# Binding a strand edge on a peptidase M16 inactive domain protein

A binder at this site has to satisfy the backbone hydrogen bonds of a β-strand edge while covering a neighbouring sheet face that mixes nonpolar and polar groups. The target is a peptidase M16 inactive domain protein from Burkholderiales, possibly one domain of it.

Target sequence: MLPTPDKQNAHMAVFLPVPLMDSDPDYAPLTLANHLLGGGGSSRLWVRIREKEGLSYGVYSYLAWNQDERNSPWQAQAIFAPQNRPKVEAAFREEVARALQEGFTATELQEAQRGLISARRLSRAQDARLAAGLASNLRLDRTFAISQQVDDAIAAATLEQVNAALRKYIRPEAFVYGFGGDFKE

Starting 69-residue minibinder: GKFEVKMIHFYEDHPSLIYSNIHYVVRMYLKDNYGEDYTEEEIEKMTDKRSKRVFKKTMKKVEKEKKKQ

Predicted starting complex, target first:
């Protein structure tokens, strides 16, 4: 009587060490590259895997923010039906490779700059209100100053800088993949 | 069916990244299947236990592949 157990989702996690901190010149261009690749609803990964192929409920990438040391890992995650794992993995690998080979377009960059800066400004305001009673004023002031400097660098980043950062730091041969789910062989 | 974690690409020098991958996918699987029945604390304890088991098995595989080289 019961239909298939379609509540059973599988997950992909990808991790990559990236030797950057928030004050490095390449950090802002890489933040933009990440946003274009998998950070928003118009990103390459989302459009390919979620919209065009219908393989996943969500696919996202994130660049860590580190203010203390040059260690800002990049990660990607996806949620999908277990039978889609091979196609999700293949599409992910192909789309990352395509972005590395082709780069992004000027139109994509302009849209990403507006969207990412708006999202970061909102997040910073929410964090400031939440953190007001928890952290020292000096550390909080430094954090927001650096974060604003990153916003300014995002706004000023050229397409050449963004494509170069992608190619320099996103290294598919170094990805660590994990897949979890109720898989059938 | 059975739950499993597959690790496709490893660096010998990044066991913490392997563990982080395992922990993430284990946590998401447990939340999907048991999140309505257990507290967040209970889910976290279940995640830790299963993640350590999967990690141990994964690292044994990593060591075997290194010996083949």
């Amino acid at each position: 009587m019961l239909p298939t157990p379609d509540k059973q989702n599988a997950h992909m996690a990808v991790f990559l060490p990236v030797p950057l901190m928030d004050s490095d010149p390449d950090y802002a261009p890489l933040t933009l590259a990440n946003h274009l690749l998998g950070g928003g609803g118009s990103s390459r990964l989302w459009v390919r895997i979620r919209e065009k192929e219908g393989l996943s409920y969500g696919v996202y990438s994130y660049l860590a923010w580190n203010q203390d040391e040059r260690n800002s890992p990049w990660q990607a995650q996806a949620i999908f039906a277990p039978q889609n794992r091979p196609k999700v993995e293949a599409a992910f690998r192909e789309e990352v490779a395509r972005a590395l080979q082709e780069g992004f377009t000027a139109t994509e960059l302009q849209e990403a700059q507006r969207g990412l800066i708006s999202a970061r400004r909102l997040s910073r305001a929410q964090d400031a209100r939440l953190a007001a009673g928890l952290a020292s004023n000096l550390r909080l002031d430094r954090t927001f100053a650096i974060s604003q400097q990153v916003d300014d660098a995002i706004a000023a980043a050229t397409l050449e800088q963004v494509n170069a950062a992608l190619r320099k730091y996103i290294r598919p041969e170094a990805f660590v993949y994990g897949f979890g789910g109720d898989f059938k062989e | 069916g059975k739950f499993e974690v597959k690790m496709i690409h490893f660096y010998e020098d990044h066991p913490s990244l392997i563990y982080s991958n395992i922990h993430y996918v284990v946590r998401m699987y447990l939340k999907d299947n048991y999140g309505e029945d257990y507290t967040e604390e209970e889910i976290e304890k279940m995640t830790d236990k299963r993640s350590k088991r999967v990690f141990k098995k994964t690292m044994k595989k990593v060591e075997k592949e290194k010996k083949k080289q």

All structures and binding effects here are computed; none of these binders has been made or tested.

The starting binder pairs a short strand with target Tyr177, Phe179 and Gly181, and lays a helix across target His11, Ala13 and Phe15. Each design mutates the current lead, initially this binder, and is compared with it. Mutations carry forward only when a design takes the lead.

## 1. E4K + F10P

Binder Glu4 pairs its backbone with target Gly181, close to the like-charged target Glu185; loop residue Phe10 has no steady contact. Predicted binding is improved, and this becomes the current lead. Lys4 keeps the pairing and hydrogen-bonds to target Phe183's backbone, while Pro10 rests on target Ala174, displacing binder Tyr11's contacts. Relieved repulsion, a stiffer loop or both may contribute.

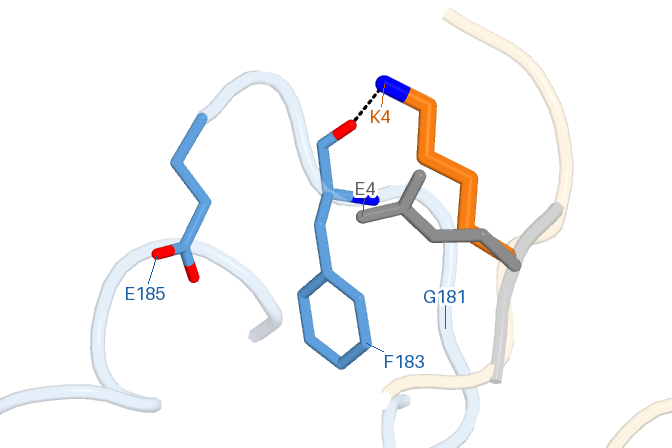
E4K near target Gly181, Phe183 and Glu185, with the old side chain gray, the new orange and target residues blue. Dashes in these pictures mark polar contacts in a single prediction; the description keeps to bonds found in a majority of the models.

## 2. P10Q + I18M

Binder Pro10 sits against target Ala174, and helix residue Ile18 grazes target Val176. The modelled interaction gets much weaker. Gln10 only brushes Val176, and Met18 has no stable contact. Both replacements are more flexible, which may loosen this region.

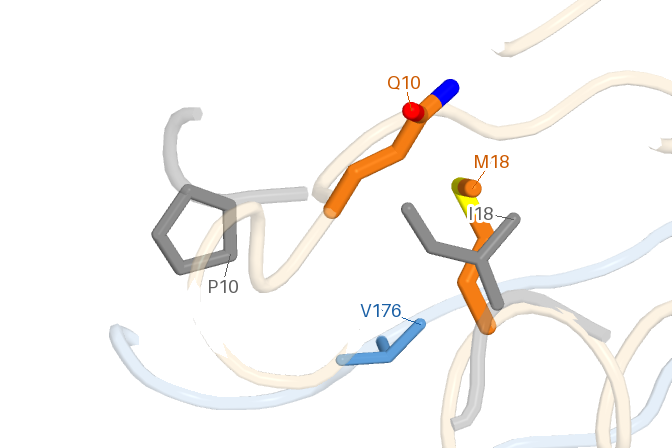
P10Q + I18M beside target Val176, with the old binder overlaid on the new pose.

## 3. F3E + I18V

The binder's loop residue Phe3 covers target Gly180 and Gly181, while Ile18 skims target Val176. This design ranks far lower. The pose shifts, Glu3 hardly reaches Gly181, and binder Lys2 and Lys4 lose hydrogen bonds; Val18 still skims Val176. Acid near target Asp182 and Glu185 may be unfavorable, though I18V could also matter.

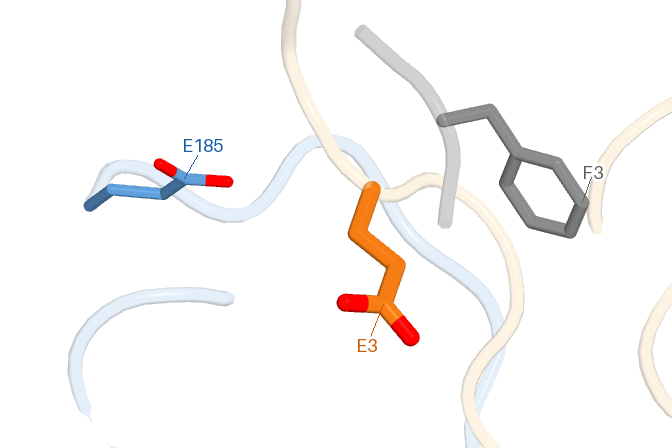
F3E near target Glu185, with the old binder overlaid on the new pose.

## 4. L17F + V25Y

On the binder helix, Leu17 contacts target Phe15, Pro17 and Val176, and Val25 contacts target His11, Phe179 and Gly180. The result is a far poorer predicted binder. No reliable pose emerges, possibly because the larger rings keep the helix from seating.

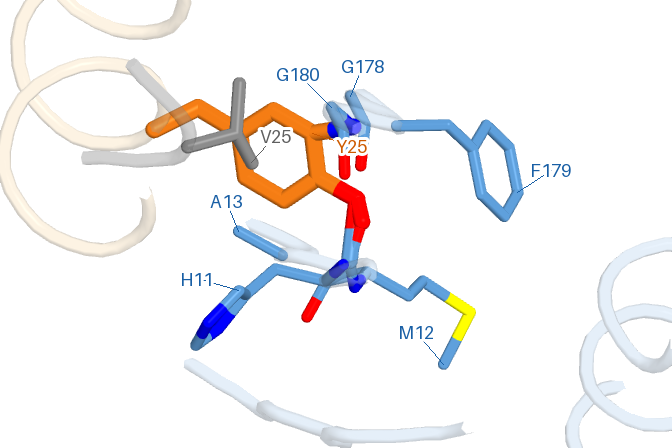
V25Y among target His11, Ala13, Phe179 and Gly180.

## 5. I8M + Y24F

Binder Ile8 pairs with and packs against target Tyr177; helix residue Tyr24 touches target Ala13 and hydrogen-bonds to target Gln77. Predicted binding is reduced. Met8 leaves Tyr177 for target Glu173, and Phe24 keeps its packing without the hydrogen bond. Lost strand pairing is a plausible cause.

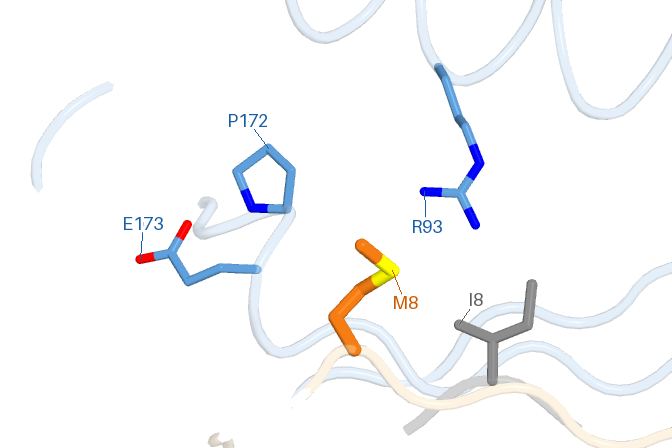
I8M near target Arg93, Pro172 and Glu173, with the old binder overlaid on the new pose.

## 6. K2Y + F3Y

Binder Lys2 makes a backbone hydrogen bond with target Asp182, and Phe3 lies on target Gly180 and Gly181. This design is expected to be a much weaker binder. Tyr2 scarcely touches target Phe183, while Tyr3 leaves the glycines and hydrogen-bonds to target Arg85, Phe183 and Glu185. These contacts do not readily explain the drop.

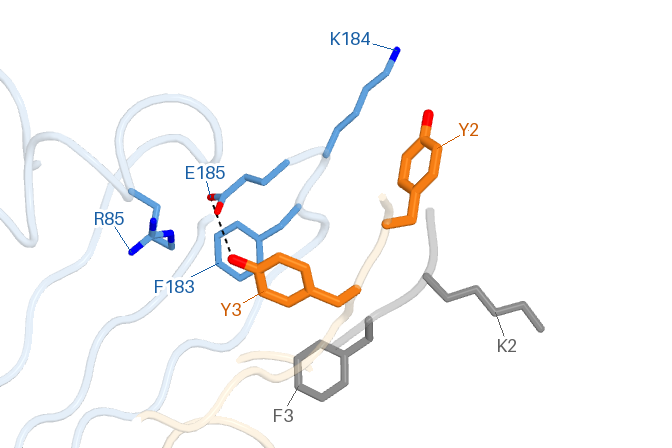
K2Y + F3Y near target Arg85, Phe183 and Glu185, with the old binder overlaid on the new pose.

## 7. F3T + N21I

Binder Phe3 covers the target's glycine pair; helix residue Asn21 hydrogen-bonds to the backbones of target Ala13 and Val176. Predicted binding is essentially unchanged, so the lead stays. Thr3 pairs with target Phe183's backbone, and Ile21 packs against target Phe15 and Val176. Asparagine's hydrogen bonds appear replaceable, although opposing effects could be cancelling.

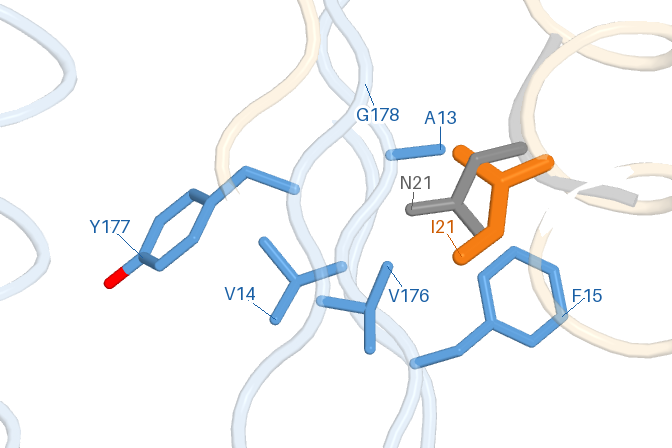
N21I among target Ala13, Phe15, Val176 and Gly178.

## 8. L17F + D32M

Binder Leu17 touches target Phe15, Pro17 and Val176; farther along the helix, Asp32 hydrogen-bonds to target His11. The design ranks much lower. Phe17 loses Val176, and Met32 merely packs against His11, so poorer fit or the missing polar bond could be responsible. A pose survives L17F here, pointing to V25Y as a contributor to design 4's undefined pose.

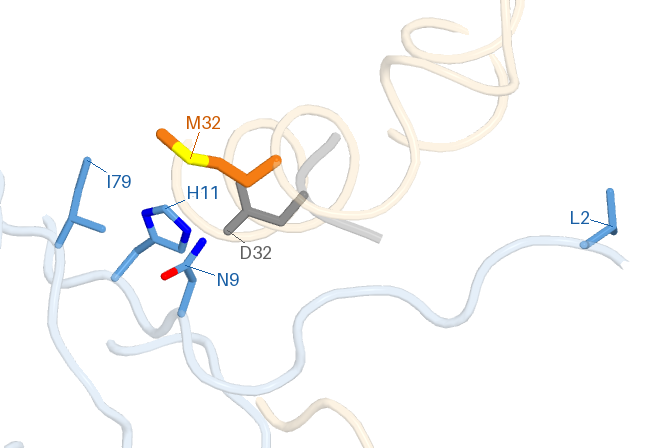
D32M near target Asn9, His11 and Ile79.

## 9. F3A + P10A

Binder Phe3 rests on target Gly180 and Gly181, and Pro10 on target Ala174. The modelled interaction gets far weaker. Both alanines largely lose contact, and new hydrogen bonds from binder His9 to target Glu89, Arg93 and Tyr177 apparently cannot compensate for loosening both ends of the strand.

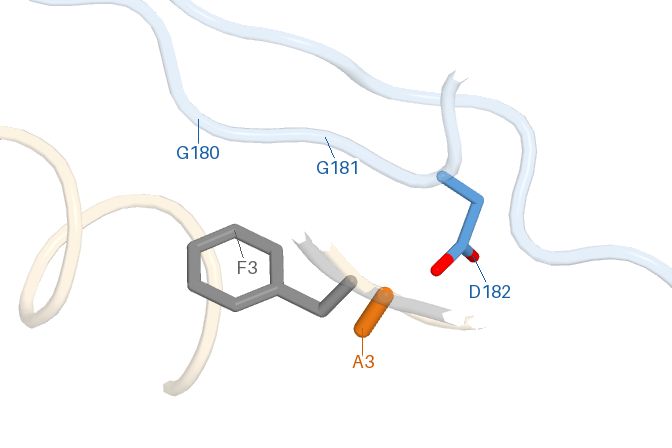
F3A beside target Gly180, Gly181 and Asp182.

## 10. V25H + N33W

Binder Val25 nestles against target His11, Phe179 and Gly180, while helix residue Asn33 grazes target Asp6 and Gln8. Predicted binding is sharply reduced. Again a ring at position 25 accompanies an undefined pose, suggesting limited room, though Trp33 may contribute.

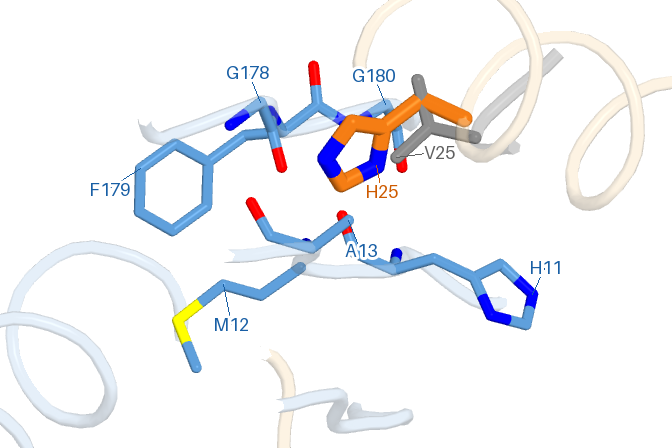
V25H modelled on the earlier pose, among target His11, Ala13, Phe179 and Gly180.

## 11. Y24I + Y29H

Binder Tyr24 contacts target Ala13 and Gln77, and helix residue Tyr29 lightly touches target His11. This design ranks about level with the current lead, which is retained. Ile24 keeps only Ala13, His29 hydrogen-bonds to target Asp6, and binder Asp32 trades target His11 for Lys7. Gains may offset losses, and the Gln77 bond seems dispensable here.

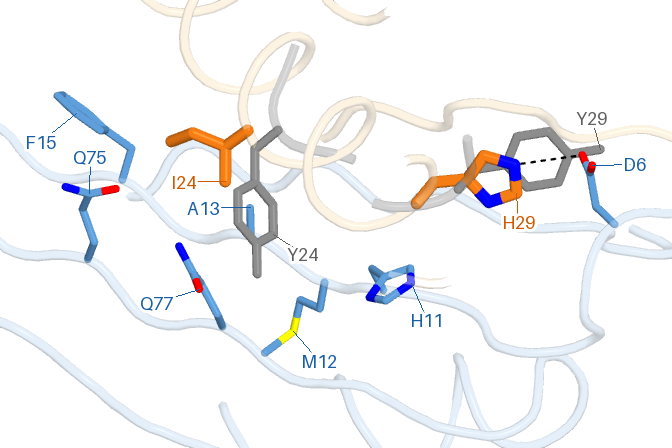
Y24I + Y29H near target Asp6, His11, Ala13 and Gln77.

## 12. I8Y + D32N

Binder Ile8 pairs with target Tyr177, and Asp32 hydrogen-bonds to target His11. This is a much poorer predicted binder. Both interactions persist, and Tyr8 even adds packing on target Phe179, so the contacts leave the result unexplained. Added bulk or lost charge might matter.

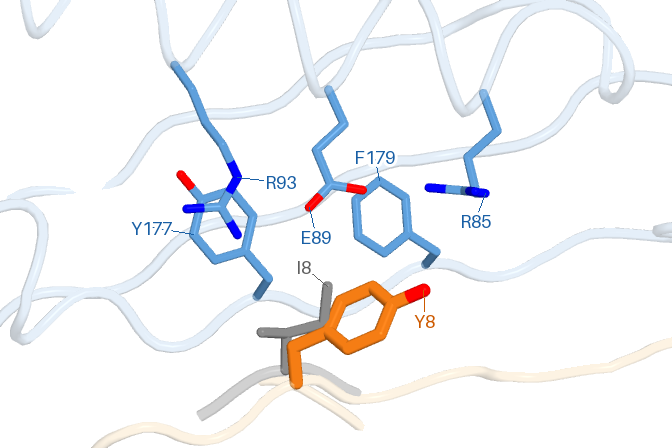
I8Y near target Arg85, Glu89, Tyr177 and Phe179.

## 13. S20Y + N21Q

On the binder helix, Ser20 touches target Phe15, and Asn21 fits among target Ala13, Phe15, Val176 and Gly178. The modelled interaction gets weaker. Tyr20 adds a hydrogen bond to target Gln75; Gln21 keeps its bonds to the target backbone but loses Gly178. The larger residues may hold the helix less snugly.

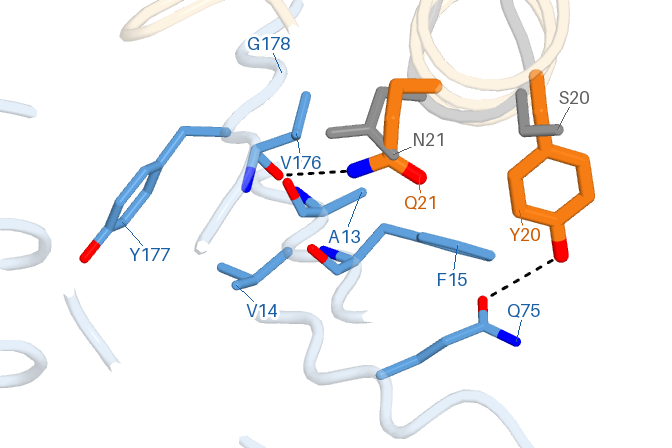
S20Y + N21Q near target Ala13, Phe15, Gln75 and Val176.

## 14. M7S + I18M

The binder's strand residue Met7 lies against target Tyr177 and Gly178, with Ile18 at the edge of target Val176. A far weaker binder is expected. Ser7 hardly reaches Tyr177, and Met18 remains peripheral. Lost nonpolar packing is plausible, but I18M also appears in design 2 and could share the cost.

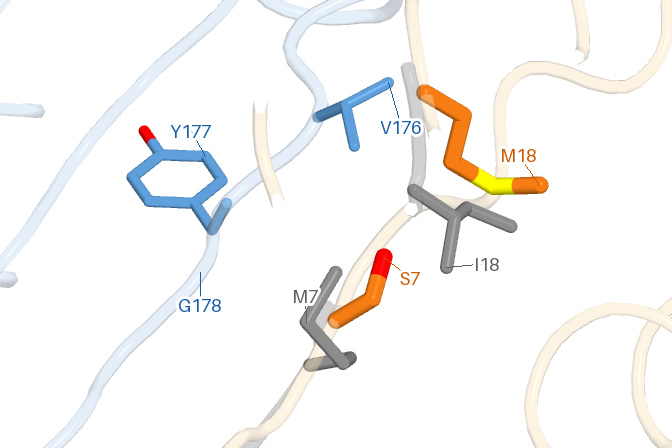
M7S + I18M beside target Val176, Tyr177 and Gly178.

## 15. K6I + N21V

Binder Lys6 pairs with target Phe179 but lies against positively charged target Arg85; Asn21 hydrogen-bonds to the target's Ala13 and Val176 backbones. Predicted binding is improved, making this the current lead. Ile6 keeps the pairing and packs against target Arg85, Phe179, Phe183 and Glu185, while Val21 fits against target Phe15, Val176 and Gly178. Removing repulsion and burying compact nonpolar groups probably help, though neither mutation is isolated.

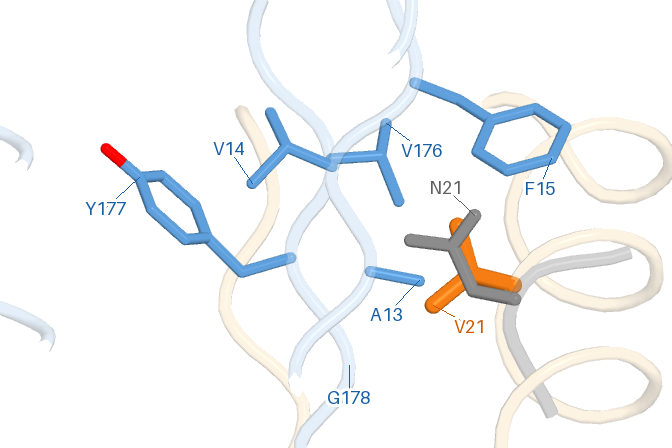
N21V among target Ala13, Phe15, Val176 and Gly178.

## 16. F3L + I8K

Binder Phe3 covers target Gly180 and Gly181, with a backbone hydrogen bond to target Asp182; Ile8 pairs with target Tyr177. The modelled interaction is about as strong as before, and the lead stands. Leu3 still covers the glycines. Lys8 keeps its pairing and forms a salt bridge with target Glu89, perhaps offset by nearby target Arg85.

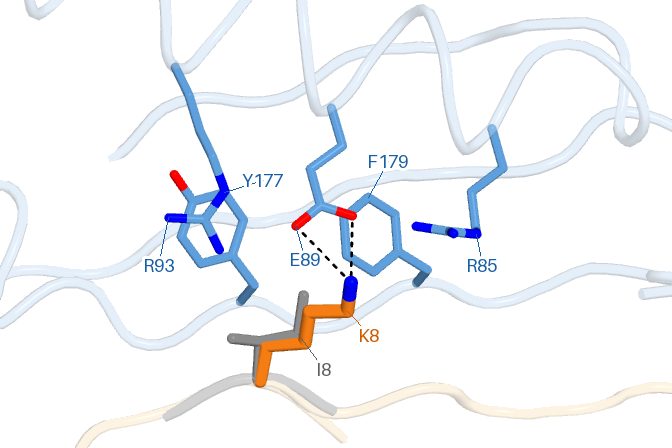
I8K near target Arg85, Glu89 and Tyr177.

## What this target wants

Design 15 is the best overall, carrying E4K + K6I + F10P + N21V. It ranks far above the start, with a confidently predicted interface.

Final sequence: GKFKVIMIHPYEDHPSLIYSVIHYVVRMYLKDNYGEDYTEEEIEKMTDKRSKRVFKKTMKKVEKEKKKQ

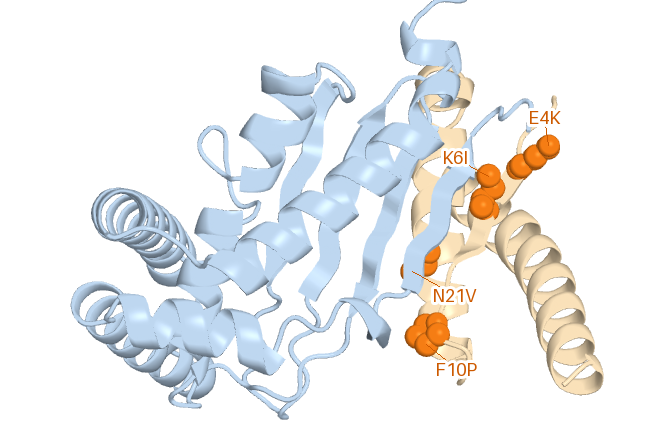
The final complex, with the target pale blue, the binder pale orange and side chains changed from the start as orange spheres.

Because mutations come in pairs, individual preferences remain inferences. The predictions favor a binder strand whose positions 4, 6 and 8 pair with target Gly181, Phe179 and Tyr177. Lysine suits position 4 near the target's acidic end, isoleucine suits position 6 beside target Arg85, and position 8 accepts isoleucine or lysine. Around these, they favor keeping binder Met7 and Pro10, and phenylalanine or leucine at position 3, where threonine is also tolerated alongside N21I.

On the binder helix, the predictions favor compact nonpolar residues facing the sheet: Leu17, Val21 and Val25. Binder Asp32 supplies a polar contact to target His11, while positions 24 and 29 allow some variation. Binder Ile18 is worth keeping despite its slight contact, since every design replacing it ranks far lower. The main things to avoid are rings at positions 17 and 25, like charges facing each other along the strand, and trading close fit for extra hydrogen bonds.